# Reading an antibody interface on a stress-response barrel protein

The target is a stress-response A/B barrel domain-containing protein. Its binding site is mostly helical, with neighbouring loop and strand residues joining in.

Target sequence: MVEHVVLFKWKDDASAEAIEEVGRSIIALKDKVPGIIDLAYGEDFTKTRSQGFTHTLVVRMANKETVAFYDSHPEHVKVVTQIRLILDKILAMDIETPRHLPN

The binder is an antibody Fv, starting from: VH: EVQLVQSGAEVKKPGESLKISCKGSGYTYDFLLIGWVRQMPGKGLEWMGIIAPEKNFIRYSPSFQGQVTISADKSITTAYLQWSSLKASDTAMYYCARGIDEYPLLSFGLWGQGTLVTVSS VL: DIVMTQTPLSSPVTLGQPASISCRSSQSLDPIDGQDYLSWLQQRPGQPPRLLIYEVSKRDSGVPDRFSGSGAGTDFTLKISRVEAEDVGVYYCMQTYKVPFTFGGGTKVEIK

Structure prediction before any mutation:
């Protein structure tokens, strides 16, 4: 199980409408890229520990090979293009976690 | 055959308005992303801004913000660059360029032929 | 803004000899998805710019294999292995990592 975690800071001159449109495009990836188990995107609500980042994406995928497929997928590439038009800063990490169910 | 065809050369006086066009054509043309580039006589290339009409994004270089207007009409696959009041320093060649949407990211692989704008009294 | 610095400003070259053009960015172009967003353009005299190389090292369709790109981070190079008469013109690097997109100042390649 892989968690793909991305933090975004948008340019100060990006309009609220542009930020929302990019968010809709990010969320739509769940239905356009095979292999996404779950996807969550949203604005940070605590704000005091974010180091200037305002939005977070978490994408759950089965394995590392799926992450590589996701990264190169044409629909993902289109969304990355939109992100880059309004992006100030980005931080990304990929972690591999075993899943444990309670008895 | 995908191509960008720009409107013809313009000779204008200071203070006049101008709108130049960049029309895309071809079977598989996807109007995702059009950039505008200025080249002053004998000088290098300057990125002016970019428009993604289907995503309602317009971004200007700081040097051109408030100086020009970039717009598009996606129904006729045409992008525009517009001045409300031309200056002699606007004399330059203006190019439009398109990003290739299938592979890969922001590579400007298709360029218009250029529109020469001359502003003199 | 990311400043792109090209060297040399002019590169006179004997026909059939190699040419090498350097481009340095003021910030790393190491992006969201691990791809560097650095392109090389050629502008022949009297013509619009033409894409030669995208993503540092990938040749655009129809570009001869004597053109090659390399580099990472802040340092990038365009090489012409054997300069031909048709290679005369000005070469620009361009970053598309972060808005505003920016060009290098250009390198004029000419036959001496």
């Amino acid at each position: 199980m892989v968690e793909h975690v991305v933090l975004f800071k948008w340019k100060d001159d990006a309009s609220a409408e542009a930020i929302e449109e990019v968010g809709r495009s990010i969320i739509a990836l769940k239905d356009k890229v095979p292999g996404i188990i779950d996807l969550a995107y949203g604005e940070d609500f605590t704000k005091t520990r974010s180091q200037g980042f305002t939005h977070t994406l978490v994408v759950r995928m089965a394995n590392k090979e799926t992450v590589a497929f996701y990264d190169s997928h044409p629909e993902h590439v289109k969304v990355v293009t939109q992100i880059r038009l309004i992006l100030d800063k980005i931080l990304a990490m990929d972690i591999e976690t075993p899943r444990h169910l309670p008895n | 055959e995908v191509q960008l065809v720009q409107s013809g050369a313009e000779v204008k006086k200071p203070g006049e308005s101008l709108k130049i066009s960049c029309k895309g054509s071809g079977y598989t043309y996807d109007f995702l992303l059009i950039g505008w580039v200025r080249q002053m006589p004998g000088k290098g290339l300057e990125w002016m801004g970019i428009i993604a009409p289907e995503k309602n994004f317009i971004r200007y270089s700081p040097s051109f913000q408030g100086q020009v207007t970039i717009s598009a009409d996606k129904s006729i696959t045409t992008a525009y660059l517009q001045w409300s009041s031309l200056k002699a320093s606007d004399t330059a060649m203006y190019y439009c360029a398109r990003g290739i949407d299938e592979y890969p990211l922001l590579s400007f692989g298709l360029w218009g032929q250029g529109t020469l704008v001359t502003v003199s009294s | 803004d990311i400043v792109m610095t090209q060297t040399p400003l002019s590169s006179p070259v004997t026909l059939g000899q190699p040419a090498s053009i350097s481009c340095r960015s003021s910030q790393s172009l190491d992006p969201i998805d691990g791809q560097d967003y650095l392109s090389w353009l050629q502008q022949r005299p009297g013509q619009p710019p033409r894409l030669l190389i995208y993503e540092v090292s990938k040749r655009d369709s129809g570009v001869p294999d004597r053109f090659s790109g390399s580099g990472a981070g802040t340092d990038f190079t365009l090489k012409i292995s054997r300069v031909e008469a048709e290679d005369v013109g000005v070469y620009y690097c361009m970053q598309t990592y972060k808005v505003p997109f920016t060009f290098g100042g250009g390198t004029k390649v000419e036959i001496k």

Numbering runs sequentially along each chain and follows no antibody scheme. Every structure and outcome here is a computed view of the interface, not a laboratory measurement. Each variant is made from, and compared with, the working design, meaning the best so far, and its substitutions are kept only if it ranks higher.

## The helical face and its rim

Q: Heavy-chain Leu33 grazes target Thr81, while heavy-chain Phe57 lies against target Ala18, Glu21, Val22, Gln82 and Leu85. True or false: with Leu33Phe and Phe57Met, predicted binding falls.

A: False; it improves, and both substitutions are carried forward. Met57 keeps target Val22, Gln82 and Leu85, Phe33 makes no stable contact here, and heavy-chain Leu105 now meets target Thr81. Flexible methionine may fit the helices more easily, but neither change is tested alone.

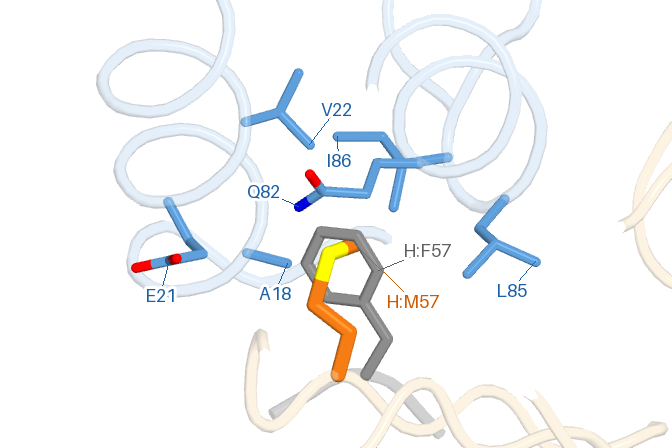
Heavy-chain Phe57Met, with the old side chain gray, the new one orange, and target residues including Val22, Gln82 and Leu85 blue. Throughout, dashed lines are the polar contacts of just the one model drawn; the text counts only contacts that most of the models share.

Q: Light-chain Tyr37 rests on target Arg84. Is predicted binding preserved in the Tyr37Gly variant?

A: Preserved and greatly improved, so Gly37 joins the working design. Glycine hardly reaches Arg84, but light-chain Ile32 gains target Val80, light-chain Asp33 hydrogen-bonds to target His4, and heavy-chain Met57 reaches target Ala18. Removing the ring probably gives the loop room to settle.

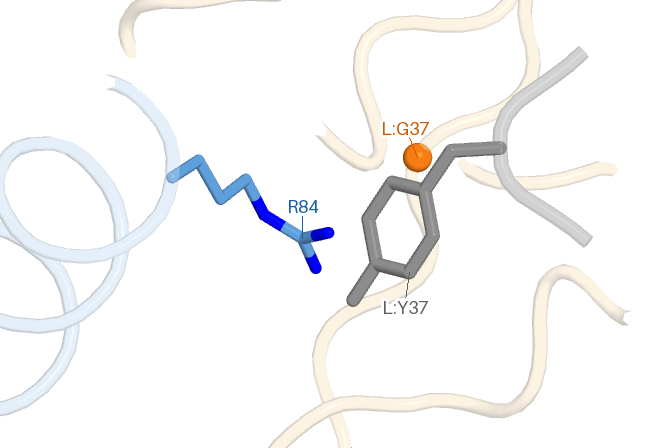
Light-chain Tyr37Gly beside target Arg84.

Q: Heavy-chain Tyr103 covers target Pro74 and Val77. Does Tyr103Asn compromise recognition?

A: Yes, predicted recognition is compromised. Asn103 finds no lasting partner, which suggests that a short polar side chain suits this nonpolar patch poorly.

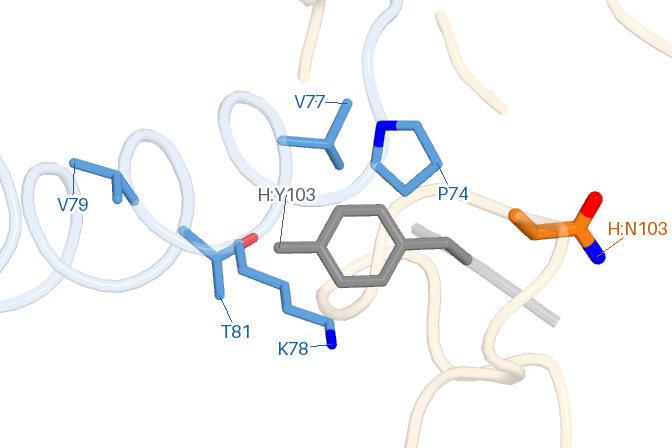
Heavy-chain Tyr103Asn near target Pro74 and Val77.

## Around target Arg84 and Leu85

Q: Heavy-chain Arg59 forms a salt bridge with target Asp13 and hydrogen-bonds to the backbones of Asp13 and Leu85. The backbone of light-chain Tyr97 bonds to target Arg84. How do Arg59Ser and Tyr97Leu alter the interaction?

A: The modelled interaction is greatly diminished. Ser59 keeps the Leu85 bond but loses Asp13, and Leu97 only brushes Arg84. Either loss of polar contact could be responsible.

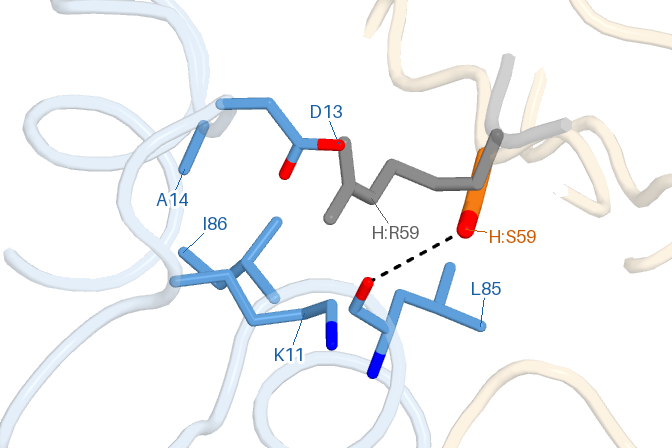
Heavy-chain Arg59Ser with target Asp13 and Leu85.

Q: Heavy-chain Lys55 pairs with target Glu21 and touches Gln82. Light-chain Val99 sits against target Leu85 and shares a backbone hydrogen bond with Arg84. True or false: Lys55Tyr with Val99Asp weakens predicted binding.

A: True, it is expected to bind less well. Tyr55 retains only Gln82, while Asp99 stays on Leu85 and exchanges the Arg84 bond for a backbone bond and salt bridge to target Lys11. The new charge pair apparently does not repay the losses.

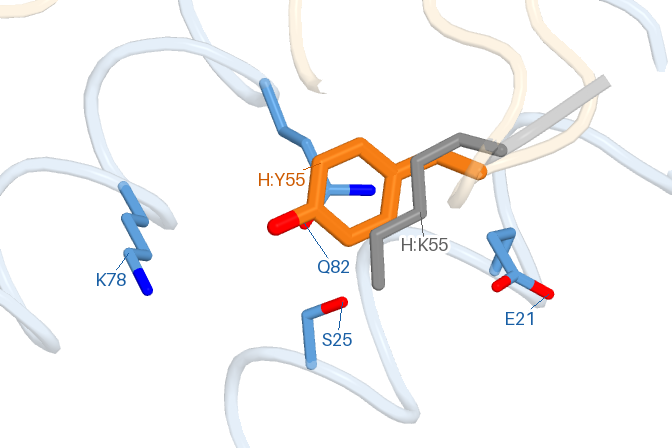
Heavy-chain Lys55Tyr with target Glu21 and Gln82.

Q: Heavy-chain Leu106 presses on target Thr81 and Arg84, and light-chain Ile32 nestles among target Val80, Arg84 and Ile90. Is binding preserved with Leu106Gln and Ile32Asp?

A: No, predicted binding is sharply reduced. Gln106 only skims the helix, and Asp32 keeps just Ile90. Polar groups are probably poor replacements for hydrocarbon on this surface, although each substitution's share is unknown.

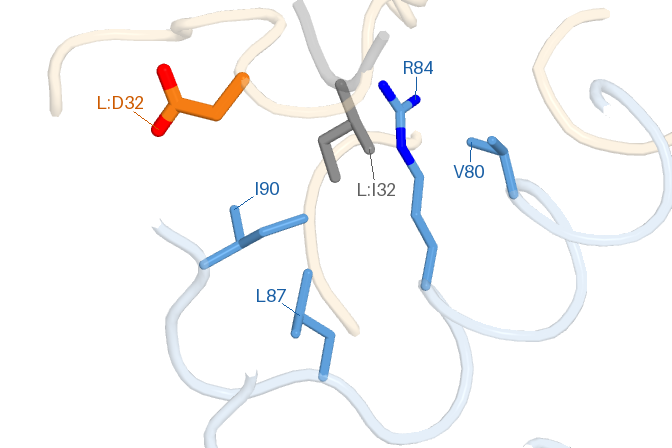
Light-chain Ile32Asp among target Val80, Arg84 and Ile90.

## The light-chain loops and heavy-chain CDR-H2

Q: Light-chain Asp36 has only glancing contact with target Arg84. Does Asp36Pro compromise recognition?

A: Yes, severely, in the prediction. Pro36 is just as peripheral, but light-chain Ile32 shifts from target Val80 and Arg84 toward Leu91 and Ala92. Proline restricts the backbone and may reshape the loop that positions Ile32.

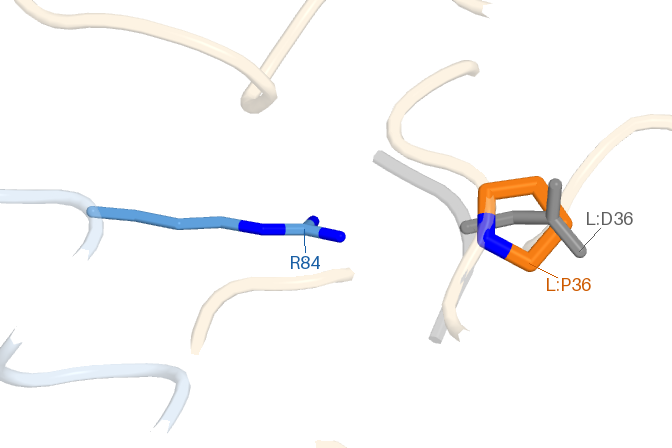
Light-chain Asp36Pro beside target Arg84.

Q: Light-chain Gly34 has no regular partner on the target. How does Gly34Arg alter the interaction?

A: The computed interaction is diminished. Arg34 gains a salt bridge with target Asp71, but the backbone bonds from light-chain Tyr97 and Val99 to target Arg84 disappear, while one from light-chain Thr96 appears. The added bridge may come at the price of a poorer arrangement around Arg84.

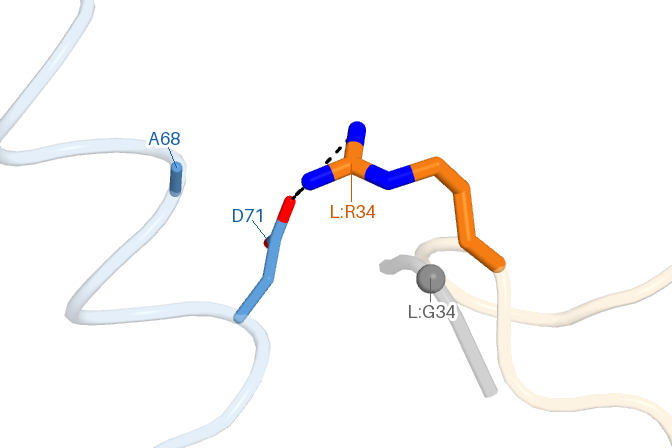
Light-chain Gly34Arg with target Ala68 and Asp71.

Q: Heavy-chain Arg59 links target Asp13 and Leu85. True or false: with Arg59Lys, the antibody is no longer expected to bind as well as the working design.

A: True, and by a wide margin. Lys59 still leans on Leu85 but loses the salt bridge and the backbone hydrogen bonds. Positive charge alone seems insufficient: arginine's guanidinium group reaches farther and spreads its hydrogen-bond donors more widely.

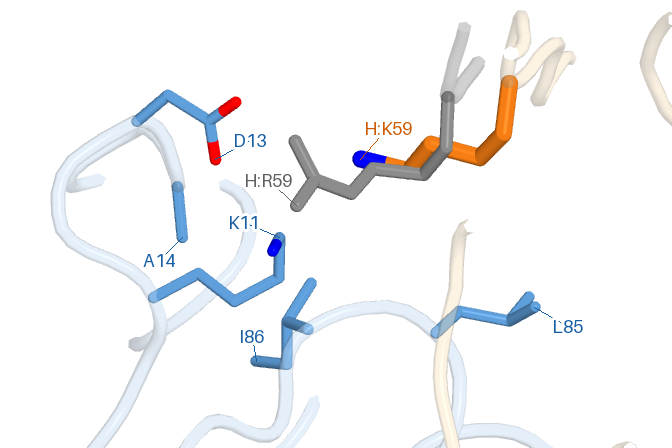
Heavy-chain Arg59Lys with target Asp13 and Leu85.

Q: Light-chain Ile32 touches target Val80, Arg84 and Ile90, and light-chain Val99 engages target Arg84 and Leu85. Is binding preserved with Ile32Leu and Val99Thr?

A: No, predicted binding is reduced. Leu32 keeps the same partners, and Thr99 trades the Arg84 bond for bonds to target Lys11 and Leu85. Light-chain Tyr97 also releases Arg84, and light-chain Lys98 loses its salt bridge with target Asp88, so a displaced CDR-L3 loop may contribute.

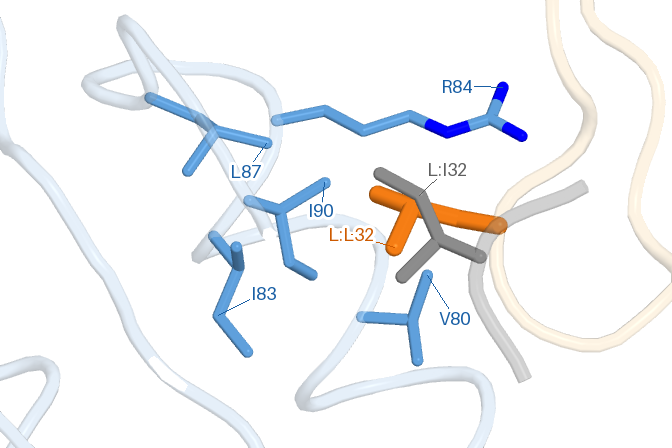
Light-chain Ile32Leu among target Val80, Arg84 and Ile90.

Q: Heavy-chain Arg59 bonds to target Asp13 and Leu85, whereas light-chain Gly34 has no settled contact. How do Arg59Asn and Gly34Asn alter the interaction?

A: The predicted interaction is much diminished. Asn59 scarcely reaches Leu85, Asn34 only grazes target Asp71, and light-chain Phe101 comes off Leu85. Given the lysine result, losing arginine is a plausible cause, though Asn34 may add to it.

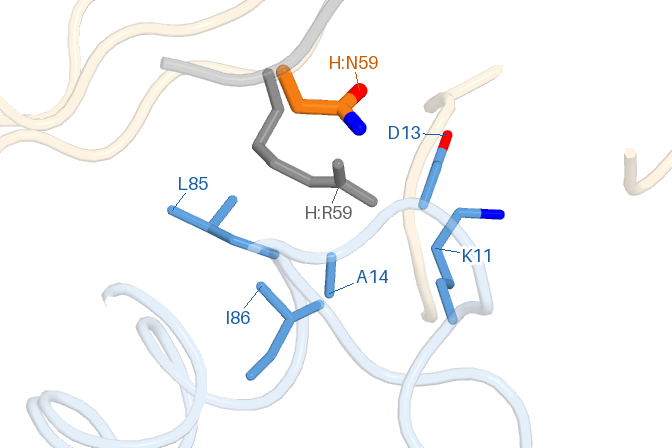
Heavy-chain Arg59Asn with target Asp13 and Leu85.

Q: Light-chain Lys98 holds target Asp88 through a salt bridge and a hydrogen bond to its backbone, and light-chain Pro100 brushes target Lys11. Do Lys98Val and Pro100Asp compromise recognition?

A: Yes, modelled recognition suffers greatly. Val98 loses Asp88 and merely skims target Leu87, while Asp100 forms no salt bridge with Lys11. The missing charge pair and the loss of proline's rigidity could both matter.

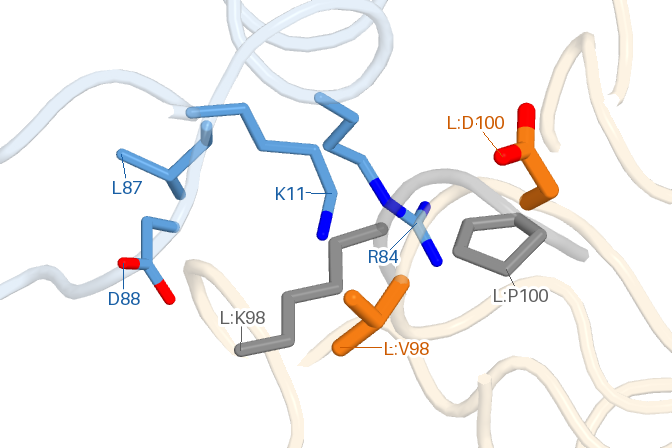
Light-chain Lys98Val and Pro100Asp with target Lys11, Leu87 and Asp88.

Q: Light-chain Ile32 sits among target Val80, Arg84 and Ile90. True or false: Ile32Leu on its own lowers predicted binding.

A: True, markedly. Leu32 keeps those partners and adds target Leu87, but light-chain Asp33 loses target His4, and light-chain Gln35 leaves target Val77 and Val80. Moving the side chain's branch point may unsettle its neighbours. The penalty is milder when Val99Thr accompanies it, for reasons the contacts leave unclear.

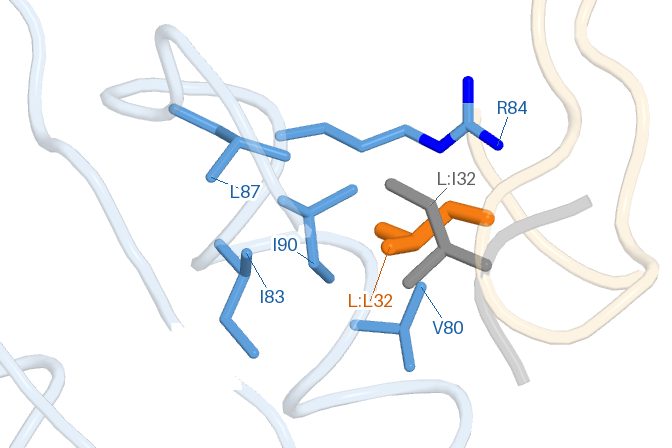
Light-chain Ile32Leu with target Val80, Arg84, Leu87 and Ile90.

## From target Pro74 along the helix to Asp88

Q: Heavy-chain Tyr103 lies over target Pro74 and Val77, and heavy-chain Pro104 just reaches Val77. Is binding preserved with Tyr103Leu and Pro104Ser?

A: Predicted binding is preserved and improved, and both enter the working design. Leu103 keeps Pro74, Ser104 makes no persistent contact, and heavy-chain Glu102 now rests on Pro74 too. Leucine offers nonpolar surface that asparagine lacks, and serine may relax the loop, but their effects cannot be separated.

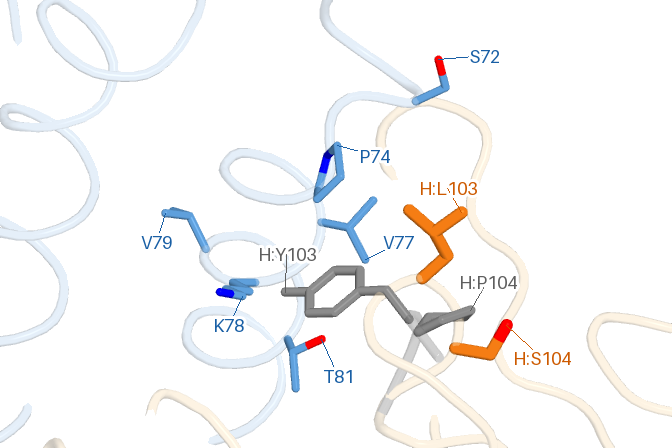
Heavy-chain Tyr103Leu and Pro104Ser near target Pro74 and Val77.

Q: Heavy-chain Glu102 touches target Pro74, and the backbone of light-chain Tyr97 bonds to target Arg84. Do Glu102Val and Tyr97Trp compromise recognition?

A: Yes, predicted recognition drops steeply. Val102 only grazes target Val77 and Lys78. Trp97 settles against target Leu87 and Ile90, and both it and light-chain Val99 lack the Arg84 bond. The larger ring may pull the loop out of place, though Val102 could also contribute.

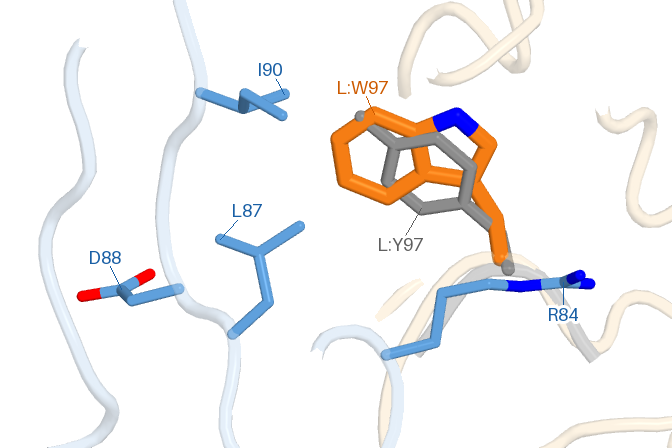
Light-chain Tyr97Trp with target Arg84, Leu87 and Ile90.

Q: Light-chain Asp36 brushes target Arg84, and light-chain Lys98 pairs with target Asp88. How do Asp36Tyr and Lys98Gln alter the interaction?

A: The computed interaction is diminished. Tyr36 remains peripheral, while Gln98 keeps the hydrogen bond to the Asp88 backbone but, being neutral, loses the salt bridge. That loss is a likely explanation, although it is not isolated.

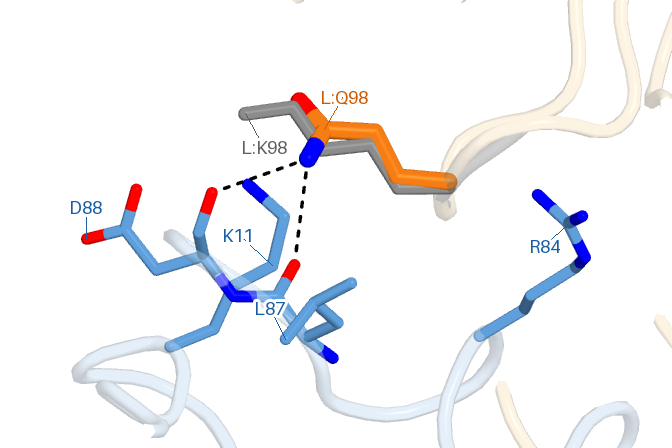
Light-chain Lys98Gln with target Leu87 and Asp88.

Q: Heavy-chain Phe31 leans on target Lys78. True or false: with Phe31Gly, predicted binding falls below that of the working design.

A: False; it is expected to bind about as well. Gly31 makes no stable contact, so the ring's contact with Lys78 seems to add little. With no gain, Phe31 stays.

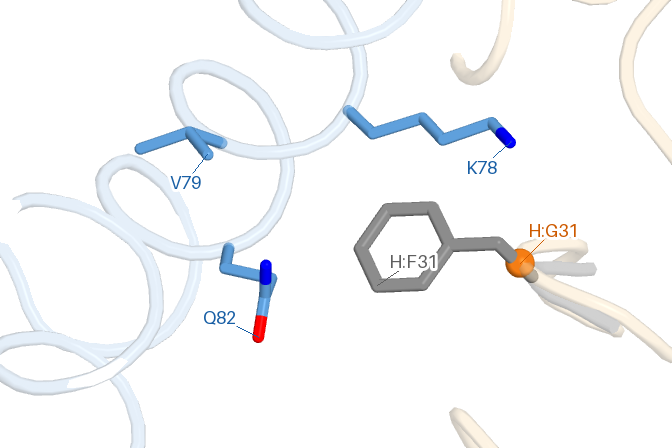
Heavy-chain Phe31Gly near target Lys78 and Gln82.

## The whole interface

The best design carries heavy-chain Leu33Phe, Phe57Met, Tyr103Leu and Pro104Ser, plus light-chain Tyr37Gly. It is predicted to bind far better than the start, through a confidently modelled interface.

Its sequence is: VH: EVQLVQSGAEVKKPGESLKISCKGSGYTYDFLFIGWVRQMPGKGLEWMGIIAPEKNMIRYSPSFQGQVTISADKSITTAYLQWSSLKASDTAMYYCARGIDELSLLSFGLWGQGTLVTVSS VL: DIVMTQTPLSSPVTLGQPASISCRSSQSLDPIDGQDGLSWLQQRPGQPPRLLIYEVSKRDSGVPDRFSGSGAGTDFTLKISRVEAEDVGVYYCMQTYKVPFTFGGGTKVEIK

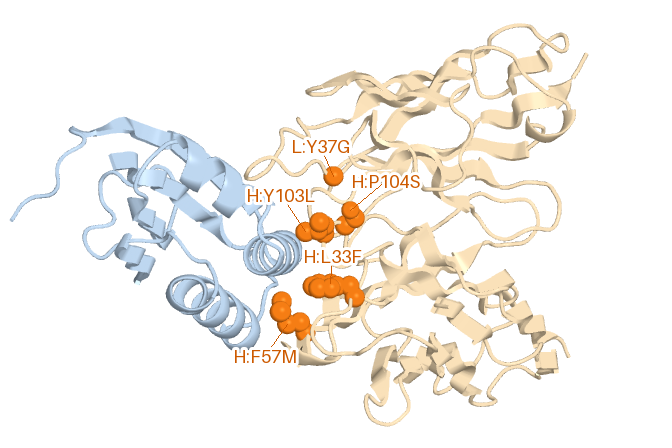
The final complex, with the target pale blue, the binder pale orange and the side chains that differ from the start as orange spheres.

What does this target want? The predictions favor nonpolar cover along its helical face. Heavy-chain Phe33, Ile50 and Met57 gather around target Leu85, heavy-chain Leu105 and Leu106 cover target Thr81, and heavy-chain Leu103 meets target Pro74. At light-chain position 32, against target Val80, Arg84 and Ile90, they prefer isoleucine even to leucine.

They also favor specific polar partners, most clearly arginine at heavy-chain position 59 for target Asp13 and Leu85. Paired substitutions suggest keeping heavy-chain Lys55 for target Glu21, light-chain Lys98 for target Asp88, and the backbones of light-chain Tyr97 and Val99 bonded to target Arg84.

In CDR-L1, they favor glycine over tyrosine at light-chain position 37, and disfavor proline at 36 and arginine at 34. More broadly, they weigh against putting short polar side chains on the nonpolar patches, and against gaining a new contact at the expense of the hydrogen bonds around target Arg84.